Engineer: The target is a DUF1896 domain-containing protein from Mucilaginibacter, possibly just one domain of it: MKELLINKLYSYLLDNHLDLLIALQEDHRLTHYLETKVGSVKELYEGLQAESRPAYVIEALCLEELTRDLRPSRFEYMRSLLEQEFESEYQHMADSGILTYEVISLIGACEPVFEVFSFSEDNEDDKELKYALIGMIAEYLER

The starting design is a 68-residue minibinder: MSRDEELKEDLRDDFEDFLKKYGGLTEEDREEFYRELDREGDDRRIFLVFARFMLRAYARYKEEEERA

Co-folded model of the target and the binder:
Amino acid sequence: MKELLINKLYSYLLDNHLDLLIALQEDHRLTHYLETKVGSVKELYEGLQAESRPAYVIEALCLEELTRDLRPSRFEYMRSLLEQEFESEYQHMADSGILTYEVISLIGACEPVFEVFSFSEDNEDDKELKYALIGMIAEYLER
Amino acid sequence: MSRDEELKEDLRDDFEDFLKKYGGLTEEDREEFYRELDREGDDRRIFLVFARFMLRAYARYKEEEERA
Repeated sequence: MKELLINKLYSYLLDNHLDLLIALQEDHRLTHYLETKVGSVKELYEGLQAESRPAYVIEALCLEELTRDLRPSRFEYMRSLLEQEFESEYQHMADSGILTYEVISLIGACEPVFEVFSFSEDNEDDKELKYALIGMIAEYLER
Repeated sequence: MSRDEELKEDLRDDFEDFLKKYGGLTEEDREEFYRELDREGDDRRIFLVFARFMLRAYARYKEEEERA
């Protein structure tokens, strides 16, 4: 279970939190981070195993807990918004190999907007958040 | 009514709802927002005006909160 959850958390970071993954790798802290995080849910999965719960249920519950403080991802929100609302620019960034860098830079430029809304799962669908970010991205890209 | 005018009207309503929460703008600022919004004809620029005034209102709200 422990090794499986480490692999799933790594895949979650790769898919949803590439900014964090890169930062941890550069600081040589990735392995320690993954092991510490998964260790924090050890009592959870051992308890569920003792209750003979199905493996897929245990994995889902543990992954939900492991990612609770990682959701919502500003990186994935920004990447998706850029792909949806700035398709041509997104494709150029992807083709040029600078997409990840530009998304990280945009998160920094848009920090005040994320703070205004206290960006959370409760407001991921907020249209005013989306509108404000589109405006900020447009200004950033005109530089 | 054009699509741009519908968007502008919708953003005026959204901005007024935002101000009920953060209340940090003067009547002069509100009038400036409406003028700047009316001046833009491109959706992306219209959203930028909205973002700028929203951030201005929030910054004043936080400044006043810290002085209290």

Where do they meet?

Analyst: On a mostly helical target surface, where V116, F117, Y131, I134 and M136 offer hydrophobic contact among charged residues such as E89, K127, E128, E139 and E142. The binder faces it with helices 1 and 3. Here, residues numbered up to 68 are the binder's, and higher numbers are the target's. Every structure, gain, loss and tie is a computational estimate, not a measurement. Each candidate is compared with the template, the best design so far.

Engineer: Tell me if L48->T with F50->V, both in helix 3, compromises predicted binding.

Analyst: Yes, it does. T48 keeps leucine's contacts with G135 and E139 and adds a hydrogen bond to the G135 backbone, but V50 no longer reaches E128 and Y131. Losing the ring may outweigh the new bond.

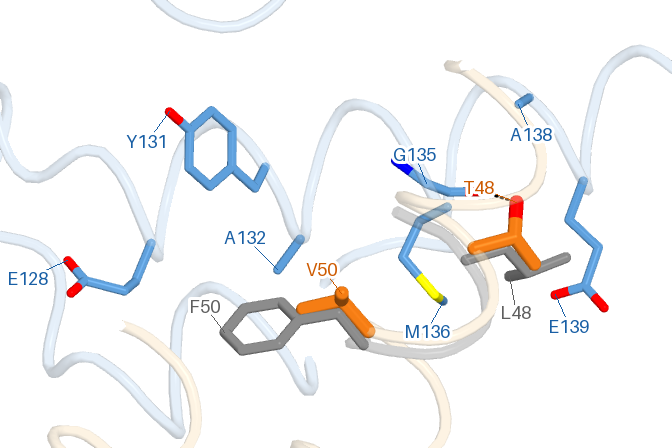
L48->T and F50->V near E128, Y131, G135 and E139, with old side chains gray, new ones orange and target residues blue. In every panel, a dashed line is a polar contact in that particular model; the text goes by what most predictions agree on, which may be fewer bonds.

Engineer: Is modelled binding worse or better with F18->L in helix 1 and F47->I in helix 3?

Analyst: Much worse. In the template, F18 rests on V116, and F47 against Y131 and I134. Smaller side chains may leave gaps, but the candidate has no reliable placement to inspect.

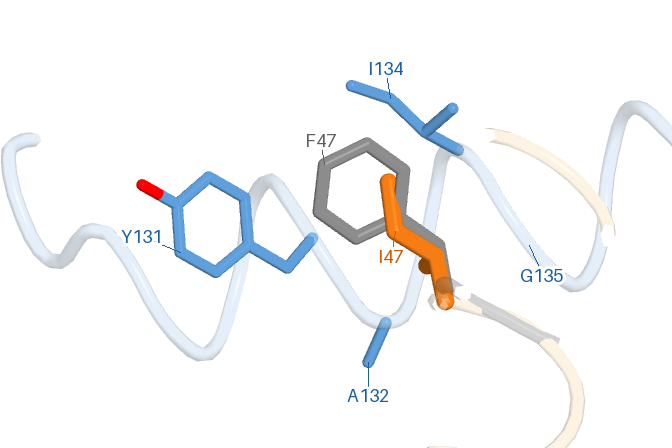
F47->I, overlaid on the template's pose, near Y131 and I134.

Engineer: Estimate whether L11->R in helix 1, with F47->L, improves, impairs or maintains binding.

Analyst: It likely impairs it severely. Both original residues touch Y131, so its hydrophobic neighbors give way to a charge and a smaller side chain. That could be why the binder finds no clear position.

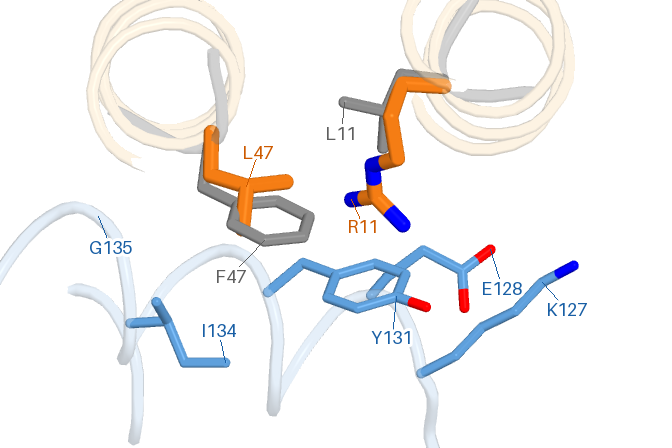
F47->L and L11->R near K127, Y131 and I134.

Engineer: Could L11->M with F47->V cost the binder some of its predicted grip?

Analyst: Yes, a great deal, and the docking is again uncertain. Both replacements are hydrophobic, so that property alone seems insufficient beside Y131. Valine has much less reach than phenylalanine.

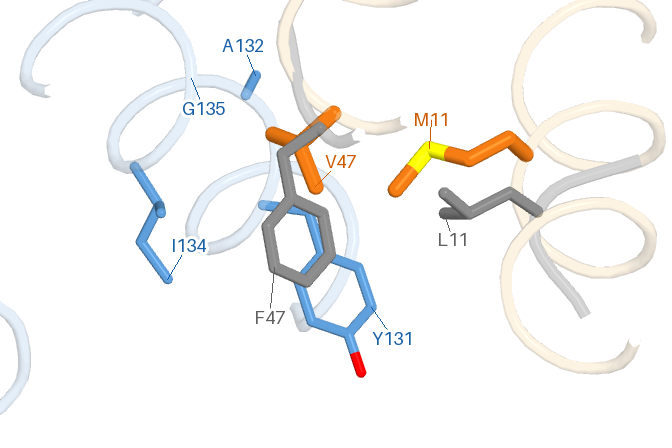
F47->V and L11->M near Y131 and I134.

Engineer: Tell me if F47->W with A51->M, in helix 3, compromises modelled binding.

Analyst: Yes, badly. The template's small A51 sits against A132 and M136. Enlarging both it and F47 may overcrowd the interface, though there is no trustworthy arrangement to confirm that.

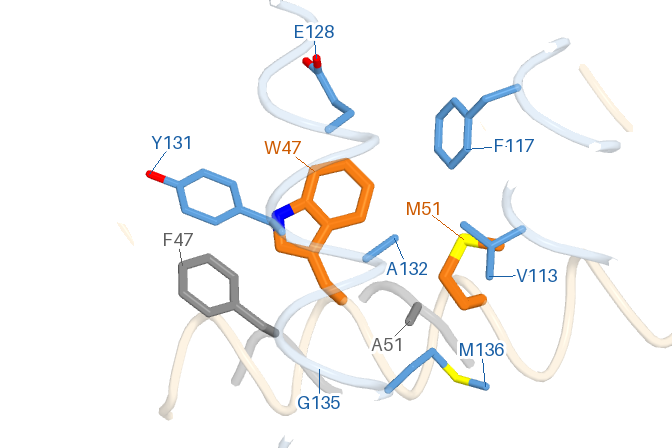
F47->W and A51->M near Y131, A132 and M136.

Engineer: Is predicted binding worse or better with F47->L and R52->Y, also in helix 3?

Analyst: Far worse, with no settled binding mode. Tyrosine cannot reproduce R52's salt bridge to E139, and the ring at 47 is gone too. Suspicion falls on changing F47, but it never changes alone.

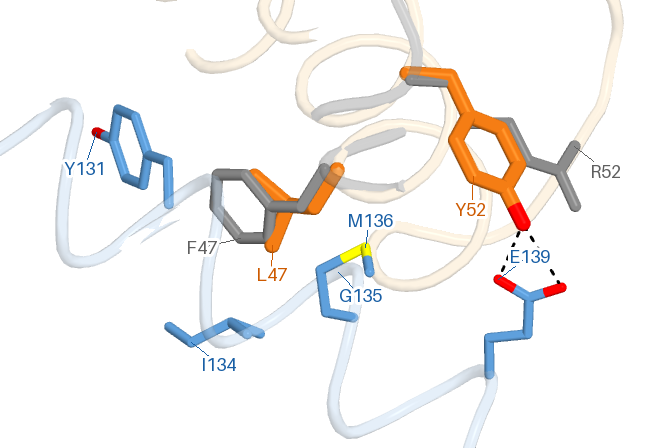
F47->L and R52->Y near Y131, I134 and E139.

Engineer: Estimate the effect of R44->W with L55->Y, both in helix 3.

Analyst: They likely impair binding greatly. R44 pairs with E89, bonds to the E85 backbone and lies along F86 and A138, while L55 fits against P112, V113 and M136. Lost charge or added bulk could be responsible; the pose is too doubtful to say.

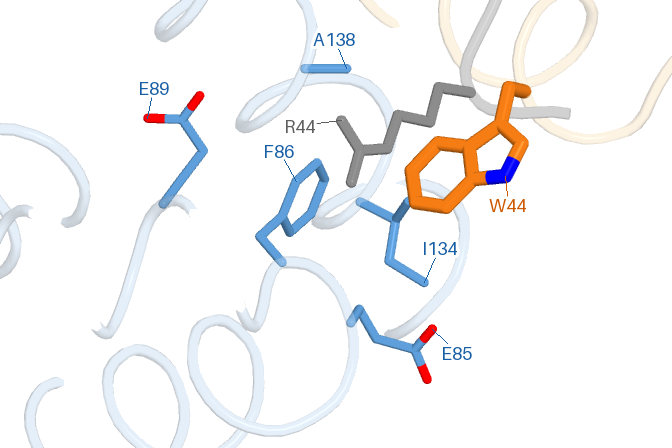
R44->W near E85, F86, E89 and A138.

Engineer: Could D14->E in helix 1, with Y58->L in helix 3, loosen the modelled grip?

Analyst: Yes, it loosens. D14 bridges to K127 while lying near the like-charged E128, so a longer acid might upset that balance. Leucine also removes the ring that meets V116. The candidate's placement is unreliable, leaving both ideas tentative.

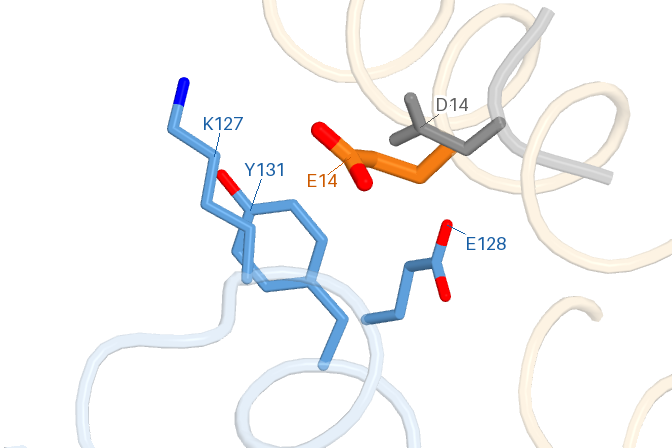
D14->E near K127, E128 and Y131.

Engineer: Tell me if L11->I with L48->K compromises predicted binding.

Analyst: It doesn't; it strengthens it. I11 stays against Y131. K48 keeps leucine's contacts, extends to A138 and forms salt bridges with E139 and E142, although R52 loses its own bridge to E139. Lysine plausibly suits this spot because its carbon chain lies along the helix while its charge reaches the acids. Both substitutions enter the template.

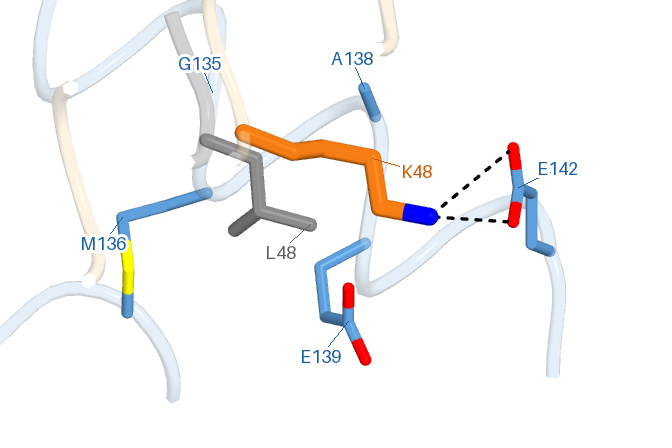
L48->K near G135, A138, E139 and E142.

Engineer: Is computed binding worse or better with L7->Q in helix 1 and F47->A?

Analyst: Much worse. L7 has no stable target contact, and Q7 only grazes Y131. A47 retains I134 but loses Y131, and the binder's D10 loses its hydrogen bond to that tyrosine, suggesting a poorer fit around it.

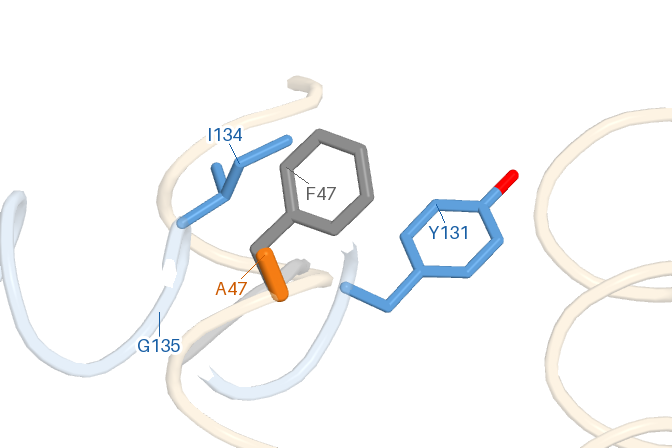
F47->A near Y131, I134 and G135.

Engineer: Estimate what L7->Q does together with D10->E, also in helix 1.

Analyst: They likely impair binding severely. E10 preserves the K127 salt bridge and Y131 hydrogen bond, but not aspartate's snug contact with the ring. F18 also loses F117, and K21 its bridge to E128. These shifts hardly explain so large a drop.

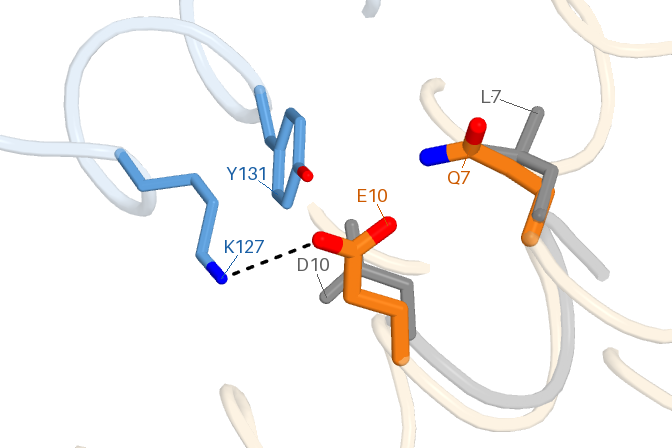
D10->E and L7->Q near K127 and Y131.

Engineer: Could L7->Q with F50->W cost some predicted grip?

Analyst: Yes, much of it. W50 covers E128, Y131 and A132 as phenylalanine does, and adds a hydrogen bond to the E128 backbone. In helix 1, however, D10 loses its bonds to K127 and Y131, while D14 gains one to Y131. Q7 makes no lasting contact.

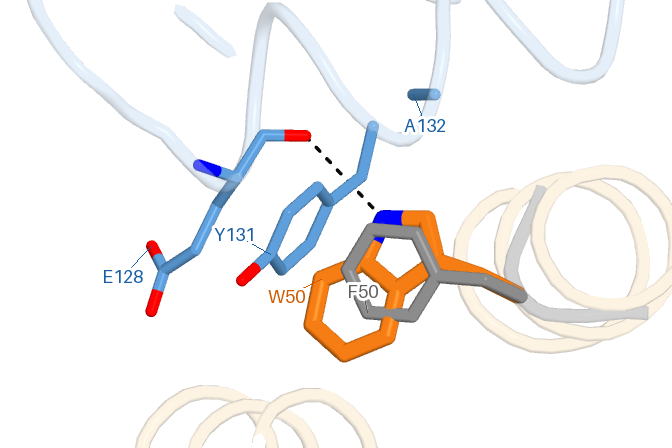
F50->W near E128, Y131 and A132.

Engineer: Tell me if F47->A with F50->W compromises modelled binding.

Analyst: Yes, it does. W50 again bonds to the E128 backbone, but A47 gives up Y131, and D14 loses its bridge to K127. L7 now touches Y131, apparently without making up for the missing ring.

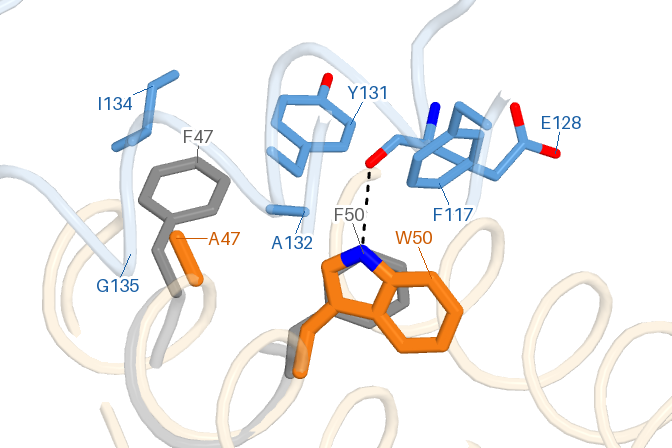
F50->W and F47->A near E128, Y131 and I134.

Engineer: Is predicted binding worse or better with D10->E and F47->A?

Analyst: Worse. E10 keeps only the hydrogen bond to Y131, and A47 only I134. Still, pairs drawn from D10->E, F47->A and F50->W lose less than any of them combined with L7->Q. I infer that L7 matters, perhaps by supporting the binder's own fold.

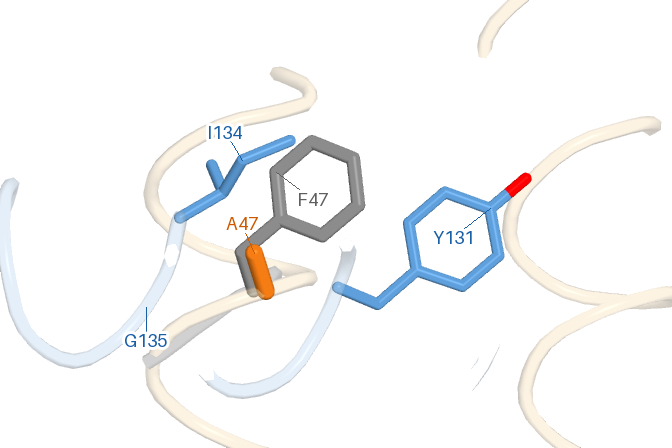
F47->A beside Y131, I134 and G135.

Engineer: Estimate whether D10->K, with M54->V in helix 3, improves, impairs or maintains binding.

Analyst: It likely improves it. Compact V54 keeps methionine's contacts with F117 and A132 and adds V116. K10 looks unfavorable, trading bonds to K127 and Y131 for a like charge near K127. However, D14 now hydrogen-bonds to Y131, K21 bridges to D126, and Y22 meets V116. The gain may come from this rearrangement or from valine's fit. Both substitutions carry forward.

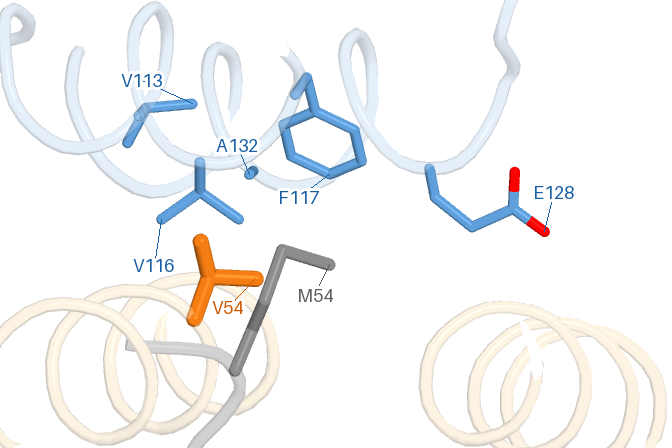
M54->V near V116, F117 and A132.

Engineer: Could A57->I with Y61->R, late in helix 3, weaken the predicted grip?

Analyst: No, the grip tightens. Neither original residue has a steady target contact. Both replacements lie against V116, and R61 also hydrogen-bonds to its backbone. F18 and Y22 leave V116, with F18 gaining E128 and Y22 bonding to D126. Extending the interface probably helps, and the pair joins the template.

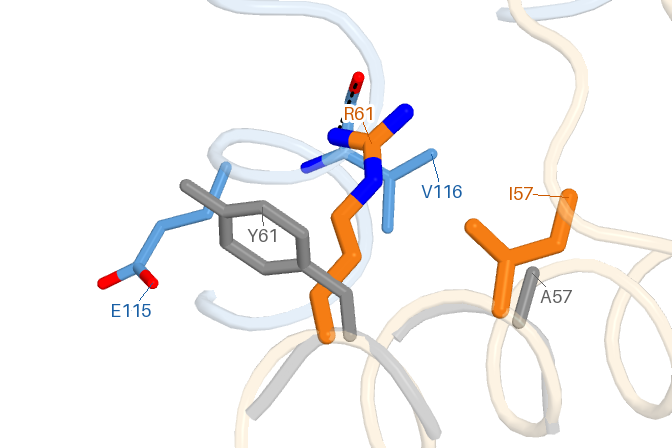
Y61->R and A57->I near E115 and V116.

Engineer: Tell me if I11->V with F50->W compromises computed binding.

Analyst: No, it is essentially intact. W50 adds its bond to the E128 backbone, while the shorter V11 only brushes Y131 and Y22 loses its bond to D126. Gains and losses may cancel. The template stays as it is.

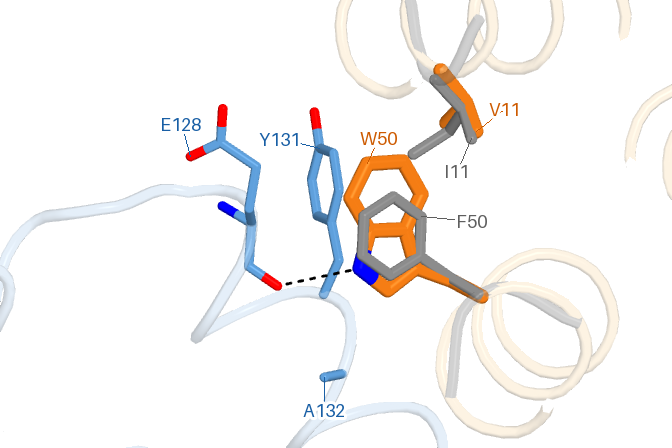
F50->W and I11->V near E128, Y131 and A132.

Engineer: Is modelled binding worse or better with Y22->R in helix 1 and Y58->D?

Analyst: Far worse. R22 touches V116 and bonds to its backbone, but abandons tyrosine's contact with F117 and bond to D126. D58 keeps V116 while losing P112 and E115, and brings negative charge to an acidic neighborhood. K21's bridge to D126 also goes. Either lost ring could matter.

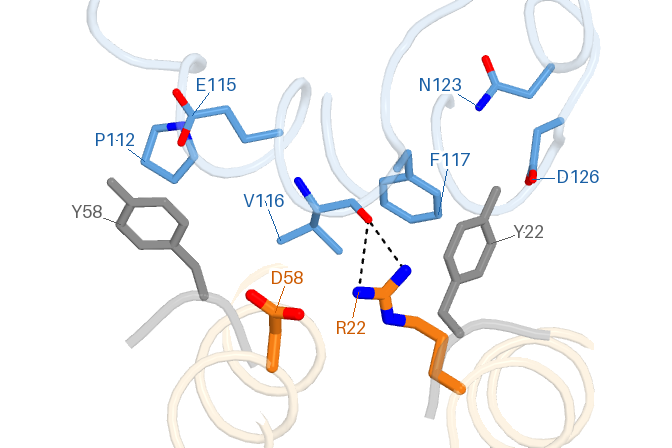
Y22->R and Y58->D near P112, E115, V116, F117 and D126.

Engineer: Estimate the effect of L55->M with Y58->H.

Analyst: They likely maintain binding. M55 meets P112 and M136 just as leucine does. H58 preserves tyrosine's contacts with P112, E115 and V116 and adds a hydrogen bond to E115. Similar chemistry seems to be tolerated, but the template is unchanged.

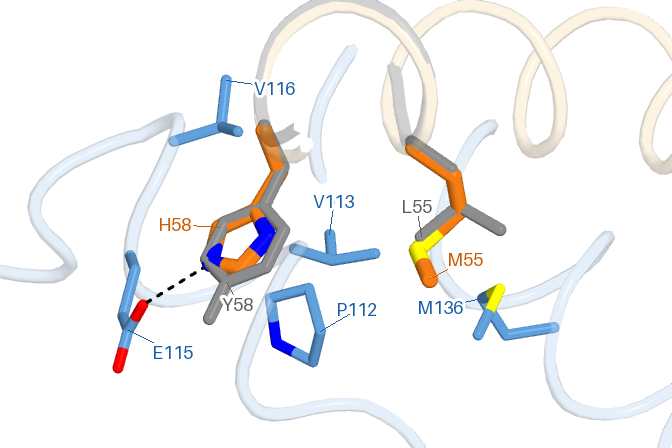
Y58->H and L55->M near P112, E115, V116 and M136.

Engineer: Which design is best overall?

Analyst: The one carrying D10->K, L11->I, L48->K, M54->V, A57->I and Y61->R. It is predicted to bind far better than the start, with a confidently modelled interface. Its sequence is: MSRDEELKEKIRDDFEDFLKKYGGLTEEDREEFYRELDREGDDRRIFKVFARFVLRIYARRKEEEERA

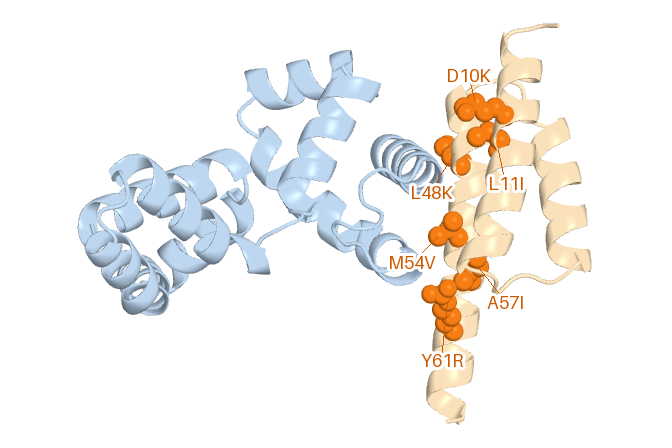
The final complex, with the target pale blue, the binder pale orange and side chains that differ from the start as orange spheres.

Engineer: What does this target want from a binder?

Analyst: The predictions favor a hydrophobic center with charged edges, though paired substitutions leave individual credit uncertain. Around Y131, they favor phenylalanine at 47, an aromatic ring at 50 and an aliphatic residue such as isoleucine at 11. Along the rest of the hydrophobic surface, they favor F18, a small A51, a compact V54, leucine or methionine at 55, and tyrosine or histidine at 58, with I57 and R61 closing over V116.

At the edges, they favor R44 toward E89, K48 toward E139 and E142, D14 toward K127, and K21 and Y22 toward D126. They argue against replacing F47, shrinking 50 to valine, adding bulk at 51, placing an acid at 58, or swapping L7 for glutamine, even though that leucine makes no steady contact with the target.